# Fitting an antibody to a phage tail assembly chaperone-like protein

How does an antibody grip a surface where arginines, aspartates and exposed hydrophobic side chains lie close together? Covering a hydrophobic group is usually favorable, but stripping water from a nearby charge is costly unless it finds a partner. Our target, a phage tail assembly chaperone-like domain-containing protein from Pseudomonadaceae, poses this problem across a site made mostly of loops and helices.

Target sequence: MSKSKAHYGARDNRVFAIGEVRGSDRFIEIENFEEAMEAFNAQKDLVVEDGLLVIRESRALQMQEVRRVRDDLLARSDVMKLTLDDQAEISGVENKHVRQGLAAYRQALRDVTLQDPFAVNWPTLETNDE

Starting antibody Fv: VH: QVQLQESGPGLVKPSETLSLTCTVSGFSISDYNIHWVRQAPGKGLEWLGVINYEGESLYNTPFTSRLTISVDTSKNQFSLKLSSVTAADTAVYYCARLEGNYFDHWGQGTLVTVSS VL: EIVLTQSPDFQSVTPKEKVTITCRASQSVGNNLHWYQQKPDQSPKLLIKHASTLESGIPSRFSGSGSGTDFTLTINSLEAEDAATYYCQQNILGRATFGQGTKLEIK

This is the structural model for those sequences.
């Protein structure tokens, strides 16, 4: 009959415990205990918004994955940059169009963390179209 | 419970710096990017820039030389400074929370008038 | 920069009629196109997200369609309270732009 409690932090409204917590006065009652516990154990984000428990995929973990993919793409583009350097040294001619496109691509990759982690539009590198 | 509130002086003299704050509550600022948008009287919405919790930012191109957006995580506050203002900078200034590439929550806005 | 061009700029509409507002993007934004309603002296309010998904709490008379560059907001049976300015918005690659707005008035 007594509903379990979700206890949450004052700064971020993130649930840090489910059940009884001594001295905690910041909590809400859980309507669906099984759902909440399953989500909590799966490391999903449980937050309190507008007085309601909200369960969603971890934004922090998803951003971590976005950074991993971005870093991999940046590393691959480092090879392209070195290749352009080698070609310019051999030929004595700089292909400014291709180099400018690579620079813009790399900057868009660095900015990807300013997008929503669950709706990322990844930049693409287009030869001669940038 | 999710709230954003803009604040700052309503009147700024030409050539001076416009300075605003956005105080947020009801969500973790480490999870969401905050955008600044303005609207001149009788005009449309104009995007100014974005910042994340770590202080990384991106500005709309016309404003890159005059605009600074910053965050104070200890106060749950985001700040906007726009230097060398003119009458063209008179507008209502909003902060907004991004989710899914759309703005799901907006502050109520604060009017800044640039006048002698 | 991605430019969003709305049509019409202004429309005077009879209640209960269907209203169609369009938004054209200067380059493809996929489904990254969102619609807002703004009444005088109020903040914008999200109506439609990702071109066609209705935001929670928004009346079902509002709908959105389109992808790529051509998008439509539809109000199927206009209510007096729908008199407002409507904006489309995209945020591809973290840089947002808005359409110039469409003002609806009630006849």

Nothing here rests on measurement: all structures and outcomes are computed. The prefixes H: and L: mark the antibody's heavy and light chains, target residues have no prefix, and numbering runs sequentially along each chain. Each candidate is compared with its parent, the best design so far.

## Candidate 1: H:G100Y

Should we expect H:G100Y to enhance affinity or reduce it?

Result: It is expected to reduce it. In the parent, this CDR-H3 glycine hydrogen-bonds through its backbone to D116. With tyrosine, no reliable binding pose emerges. Perhaps the ring crowds the interface, or the loop needs a backbone shape that glycine adopts most easily. The parent stays.

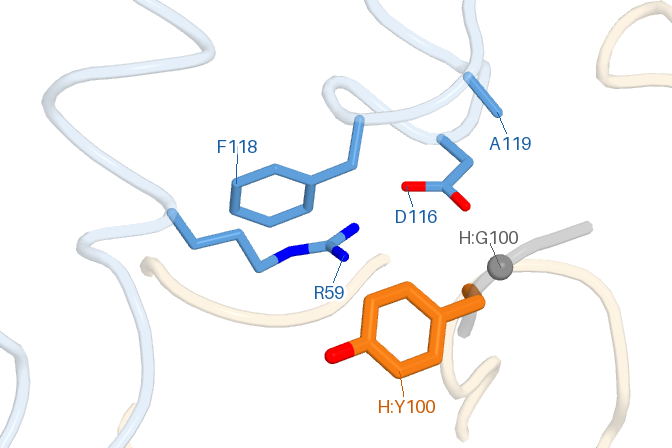
H:G100Y near R59, D116, F118 and A119, with the old residue in gray, the new side chain in orange and target residues in blue. Here and below, any dashes link polar atoms that lie close in one sampled model; some don't hold up in repeat predictions, and the text doesn't count them.

## Candidate 2: H:E54Q, H:L58M and L:I92T

Does a candidate with H:E54Q, H:L58M and L:I92T retain, exceed or fall short of the parent's binding?

Result: It roughly retains the predicted binding. In CDR-H2, H:Q54 replaces a salt bridge to R67 with a hydrogen bond, while H:M58 rests against D111 and L114 as leucine does. In CDR-L3, L:T92 stays against N121 and adds a backbone hydrogen bond to it. These substitutions may each be tolerated, or their effects may cancel. We keep the parent.

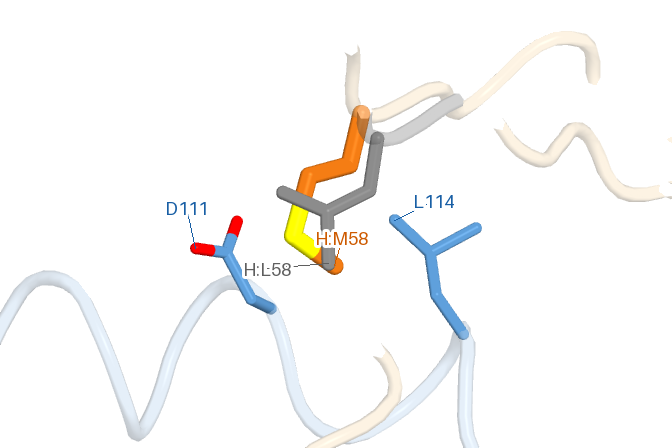
H:L58M beside target D111 and L114.

## Candidate 3: H:F27Y, H:S30Y and H:N52L

With H:F27Y, H:S30Y and H:N52L, is the antibody a stronger or weaker binder?

Result: Weaker, by prediction. The parent's CDR-H1 residues are peripheral: H:F27 grazes R11, D12 and N13, and H:S30 grazes R14. In CDR-H2, H:N52 sits against L114. The candidate cannot be placed confidently on the target, and we cannot tell whether the tyrosines or the loss of the asparagine's amide is responsible. All three are dropped.

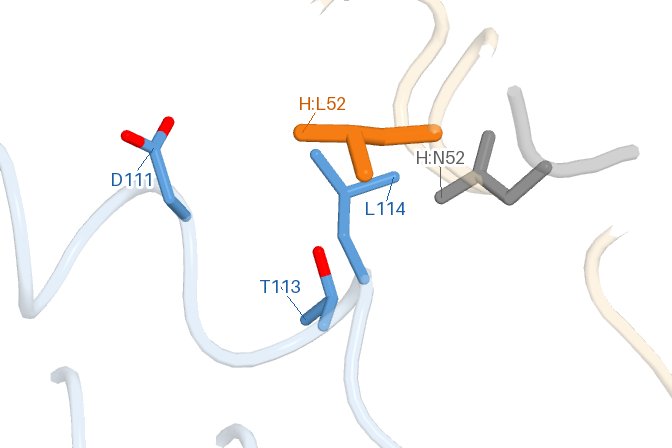
H:N52L laid onto the parent's pose, with D111, T113 and L114.

## Candidate 4: H:E56Y

What does H:E56Y do to affinity for the target?

Result: It lowers the computed affinity. This CDR-H2 glutamate forms a salt bridge with R67 and a hydrogen bond with T113. The tyrosine candidate has no dependable pose. A bulky, neutral ring is probably a poor substitute for a carboxylate serving both partners, and the glutamate remains.

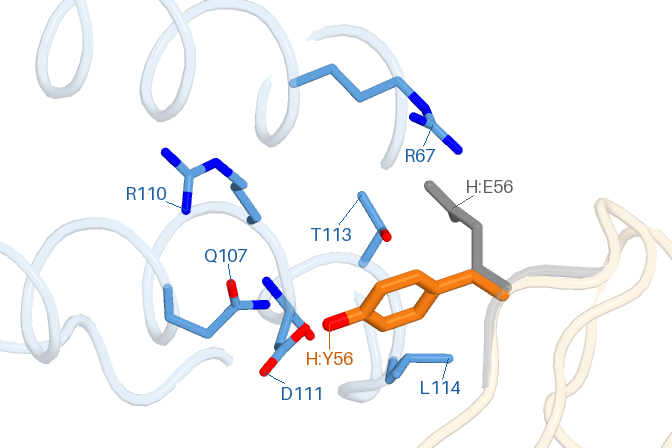
H:E56Y overlaid on the parent's pose, among target residues including R67, T113 and L114.

## Candidate 5: H:G100I

Will H:G100I let the antibody engage the target more strongly?

Result: No, it is predicted to engage less strongly. The pose becomes uncertain, so we cannot follow the fate of glycine's backbone bond to D116. Isoleucine branches right beside the backbone, which may restrict CDR-H3 or crowd its approach. The starting design is still the parent.

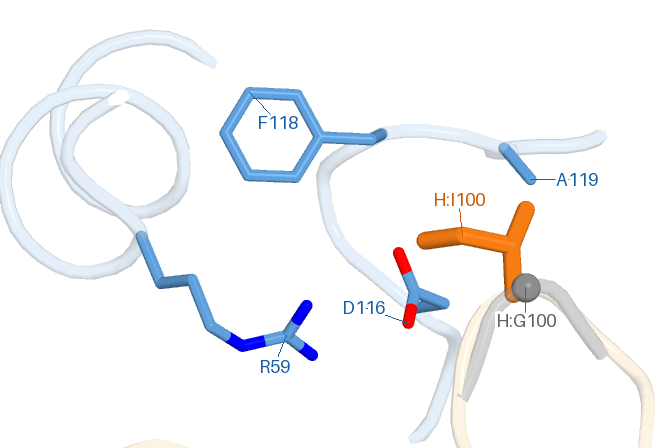
H:G100I placed on the parent's pose, near R59, D116, F118 and A119.

## Candidate 6: H:N33L

If the antibody carried H:N33L, would it hold the target more firmly?

Result: Yes, more firmly in the prediction. This CDR-H1 asparagine touches L114 and hydrogen-bonds to its backbone. Leucine gives up the bond but keeps the packing, while H:E99 comes near the like-charged D116.

Those contacts alone do not explain a gain. Plausibly, leucine is a better hydrophobic partner for L114, and the old hydrogen bond scarcely repays the cost of burying an amide. This candidate becomes the parent.

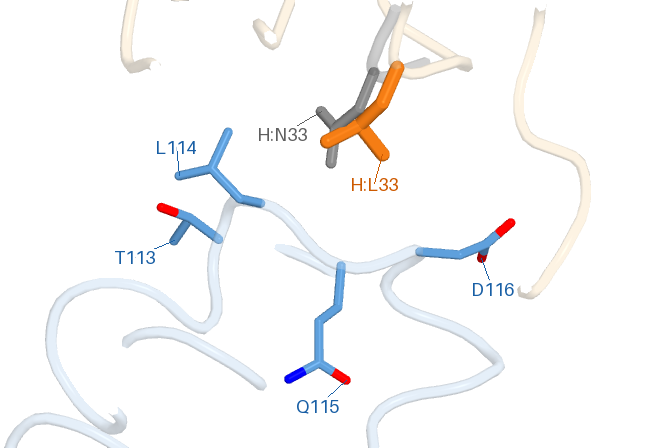
H:N33L beside target T113, L114, Q115 and D116.

## Candidate 7: H:D31S

Is H:D31S likely to enhance affinity or reduce it?

Result: It is expected to reduce it greatly. This CDR-H1 aspartate forms salt bridges with R14 and R56, and meets R59 through packing and a backbone hydrogen bond. With serine, no convincing pose is found. In this parent, the salt bridges appear to be worth more than any repulsion from nearby D45. The substitution is set aside.

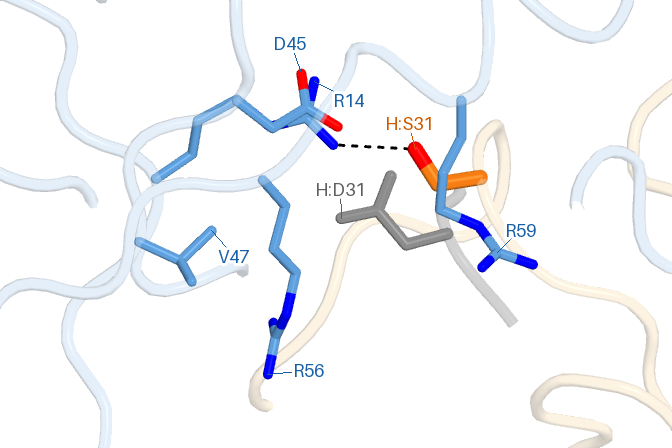
H:D31S with target R14, D45, V47, R56 and R59.

## Candidate 8: L:N91I

Does L:N91I match, exceed or fall short of the parent's binding?

Result: Its predicted binding falls far short. This CDR-L3 asparagine has no persistent contact with the target, yet isoleucine leaves the pose unresolved. Direct contacts offer no explanation, though the asparagine might support the shape of the binding loops. It stays.

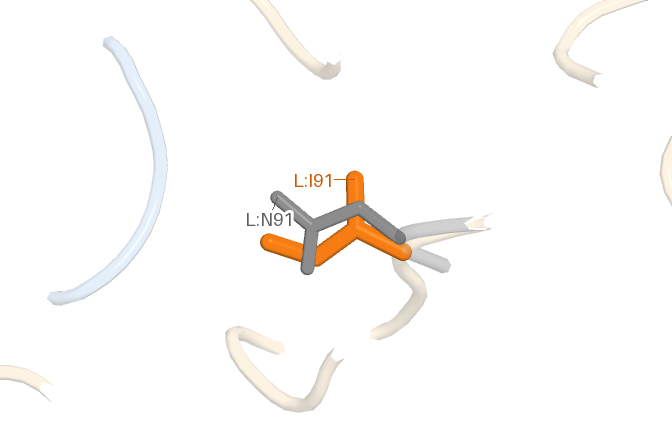
L:N91I laid onto the parent's pose, with no target residue near enough to draw.

## Candidate 9: L:I92T

Does L:I92T on its own make a stronger or weaker binder?

Result: A stronger one, as modelled. The smaller threonine only brushes N121, where isoleucine packs against it, but neighboring L:L93 gains a backbone hydrogen bond to N121. Less bulk may let CDR-L3 settle better against this polar residue. Candidate 2 includes the same substitution without a net gain, though with other companions and another parent. L:I92T now joins H:N33L in the parent.

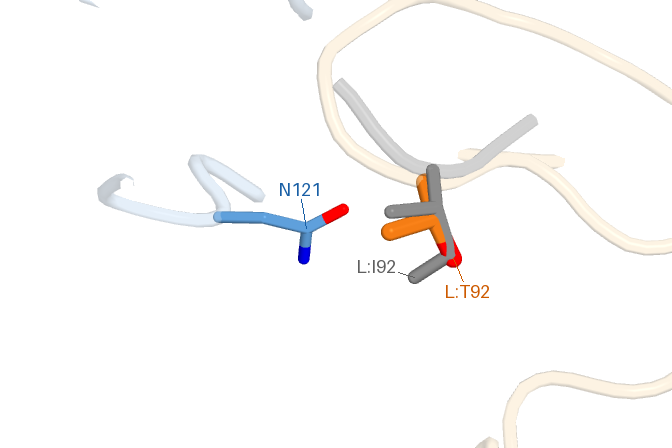
L:I92T beside target N121.

## Candidate 10: H:G100L

What happens to affinity with H:G100L?

Result: Predicted affinity drops sharply. Leucine keeps the backbone bond to D116 and adds packing against F118, while H:N101 gains a hydrogen bond to the backbone of A119. These favorable-looking contacts do not account for the loss, which may come from strain in CDR-H3. The parent is unchanged.

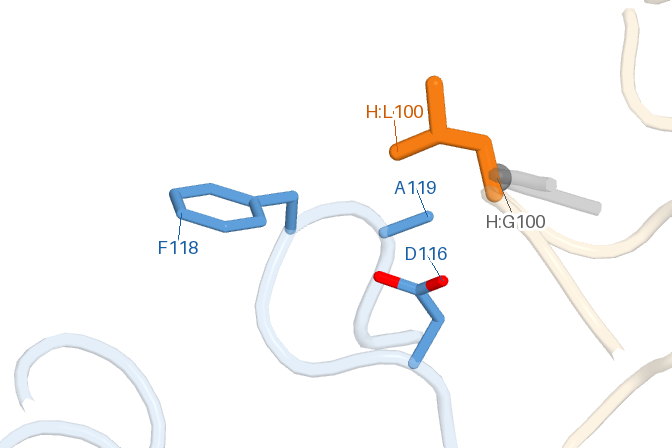
H:G100L with target D116, F118 and A119.

## Candidate 11: H:G100R

Will H:G100R make the antibody engage more strongly?

Result: No, far less strongly, according to the prediction. Arginine also preserves the backbone bond to D116 and lies against F118, but forms no salt bridge with the aspartate. Since aromatic, aliphatic and charged replacements all lose ground, space or backbone geometry seems the likely constraint. Glycine remains.

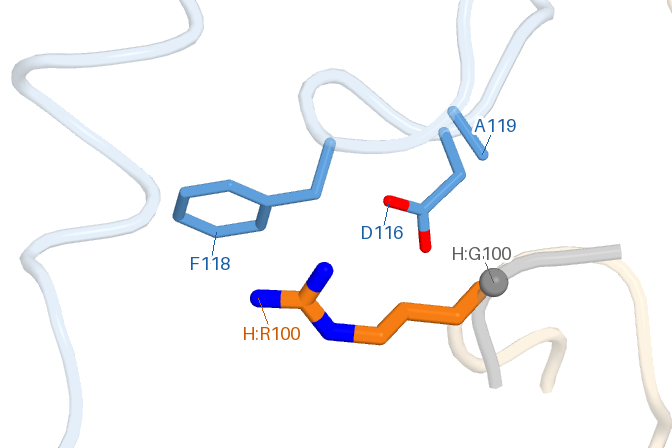
H:G100R with target D116, F118 and A119.

## Candidate 12: H:N52D

Would the antibody hold on more firmly with H:N52D?

Result: No, its modelled hold is much weaker. In the current parent, H:N52 hydrogen-bonds to the backbone of T113 and touches L114. Aspartate keeps only the L114 contact. The losses spread through CDR-H2: H:V50 and H:L58 lose their packing against L114, and H:E56 loses its salt bridge to R67.

Aspartate has nearly the shape of asparagine, but it lacks the amide's hydrogen-bond donor and adds charge to an already acidic loop. Either difference could unsettle this region. We keep the asparagine.

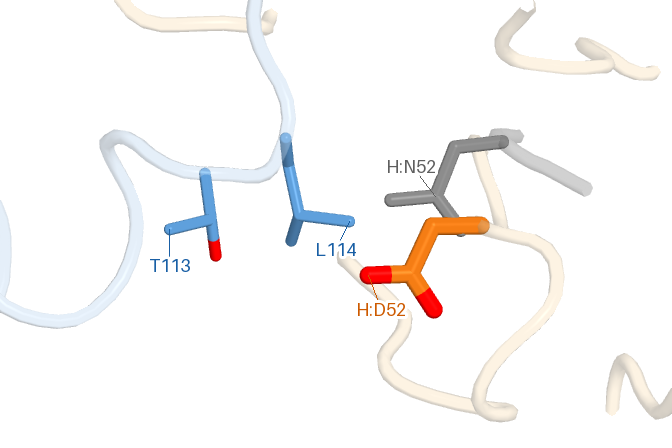
H:N52D beside target T113 and L114.

## Candidate 13: H:D31S, H:Y53W and L:L93N

Should H:D31S, H:Y53W and L:L93N together enhance affinity or reduce it?

Result: They are expected to enhance it. In CDR-H2, H:Y53 makes no lasting contact, whereas the larger tryptophan lies against R59, M63 and P117. H:S31 still touches R59, giving up the backbone bond to it and the R14 salt bridge, but also removing a negative charge near D45. L:N93 loses leucine's packing against N121 and P123 and the backbone bond to N121, and merely skims Q115. Elsewhere, H:S28 gains a hydrogen bond to R14, H:E56 gains packing against L114, and H:L58 against D111.

The tryptophan's broad ring may provide an anchor that makes the aspartate dispensable, which would reconcile this result with candidate 7. No candidate isolates it, however, so the credit belongs to the combination. All three substitutions pass into the parent.

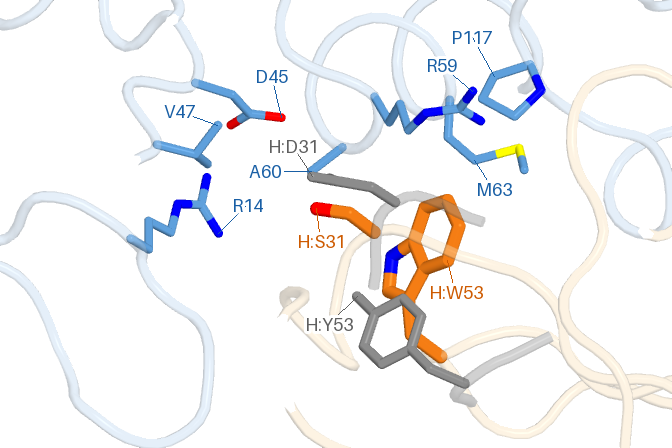
H:D31S and H:Y53W among target residues including R14, D45, R59, M63 and P117.

## Candidate 14: H:G100L

On this parent, does H:G100L retain, exceed or fall short of the existing binding?

Result: It is predicted to fall short. Leucine keeps the backbone bond to D116 and adds contacts with F118 and A119, while H:E56 loses its packing against L114. Again, a side chain here seems to cost more than its contacts return, and the parent stands.

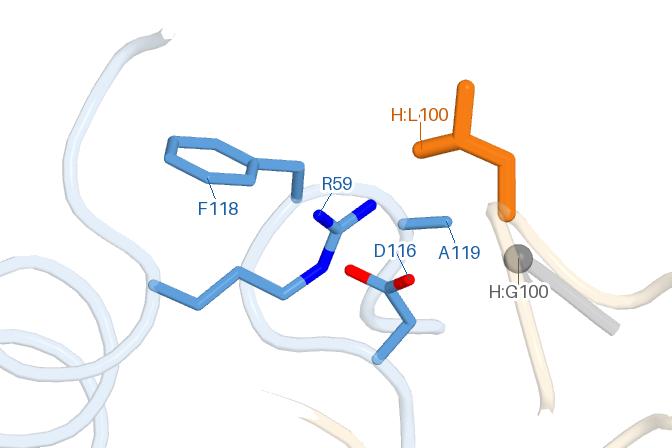
H:G100L near target R59, D116, F118 and A119.

## What does this target want from a binder?

The best design is candidate 13, carrying H:D31S, H:N33L, H:Y53W, L:I92T and L:L93N. It is predicted to bind far better than the start, with a confidently modelled interface.

Final sequence: VH: QVQLQESGPGLVKPSETLSLTCTVSGFSISSYLIHWVRQAPGKGLEWLGVINWEGESLYNTPFTSRLTISVDTSKNQFSLKLSSVTAADTAVYYCARLEGNYFDHWGQGTLVTVSS VL: EIVLTQSPDFQSVTPKEKVTITCRASQSVGNNLHWYQQKPDQSPKLLIKHASTLESGIPSRFSGSGSGTDFTLTINSLEAEDAATYYCQQNTNGRATFGQGTKLEIK

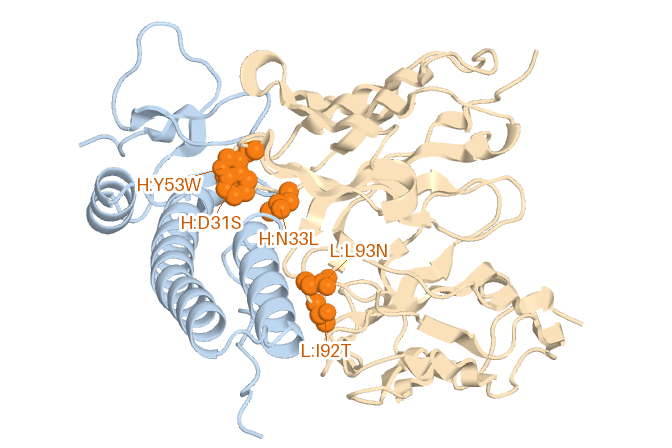
The whole final complex, with the target in pale blue, the antibody in pale orange and side chains that differ from the start as orange spheres.

The predictions favor an interface carried mainly by the heavy chain. Hydrophobic H:L33, H:V50 and H:L58 gather around L114. Acidic H:E54 and H:E56 pair with R67, and the neutral amide of H:N52 bonds to the backbone of T113. A large aromatic side chain, H:W53, covers R59, M63 and P117, and is favored at least in company with H:S31 and L:N93. On the light chain, the small, polar L:T92 is preferred beside N121.

The predictions also favor keeping H:G100, whose backbone meets D116, and L:N91, despite its lack of steady contact. They argue against bulk at that glycine, a negative charge in place of H:N52, tyrosine in place of H:E56, and trading H:D31 for serine on its own. At this site, extra contacts do not reliably mean stronger predicted binding.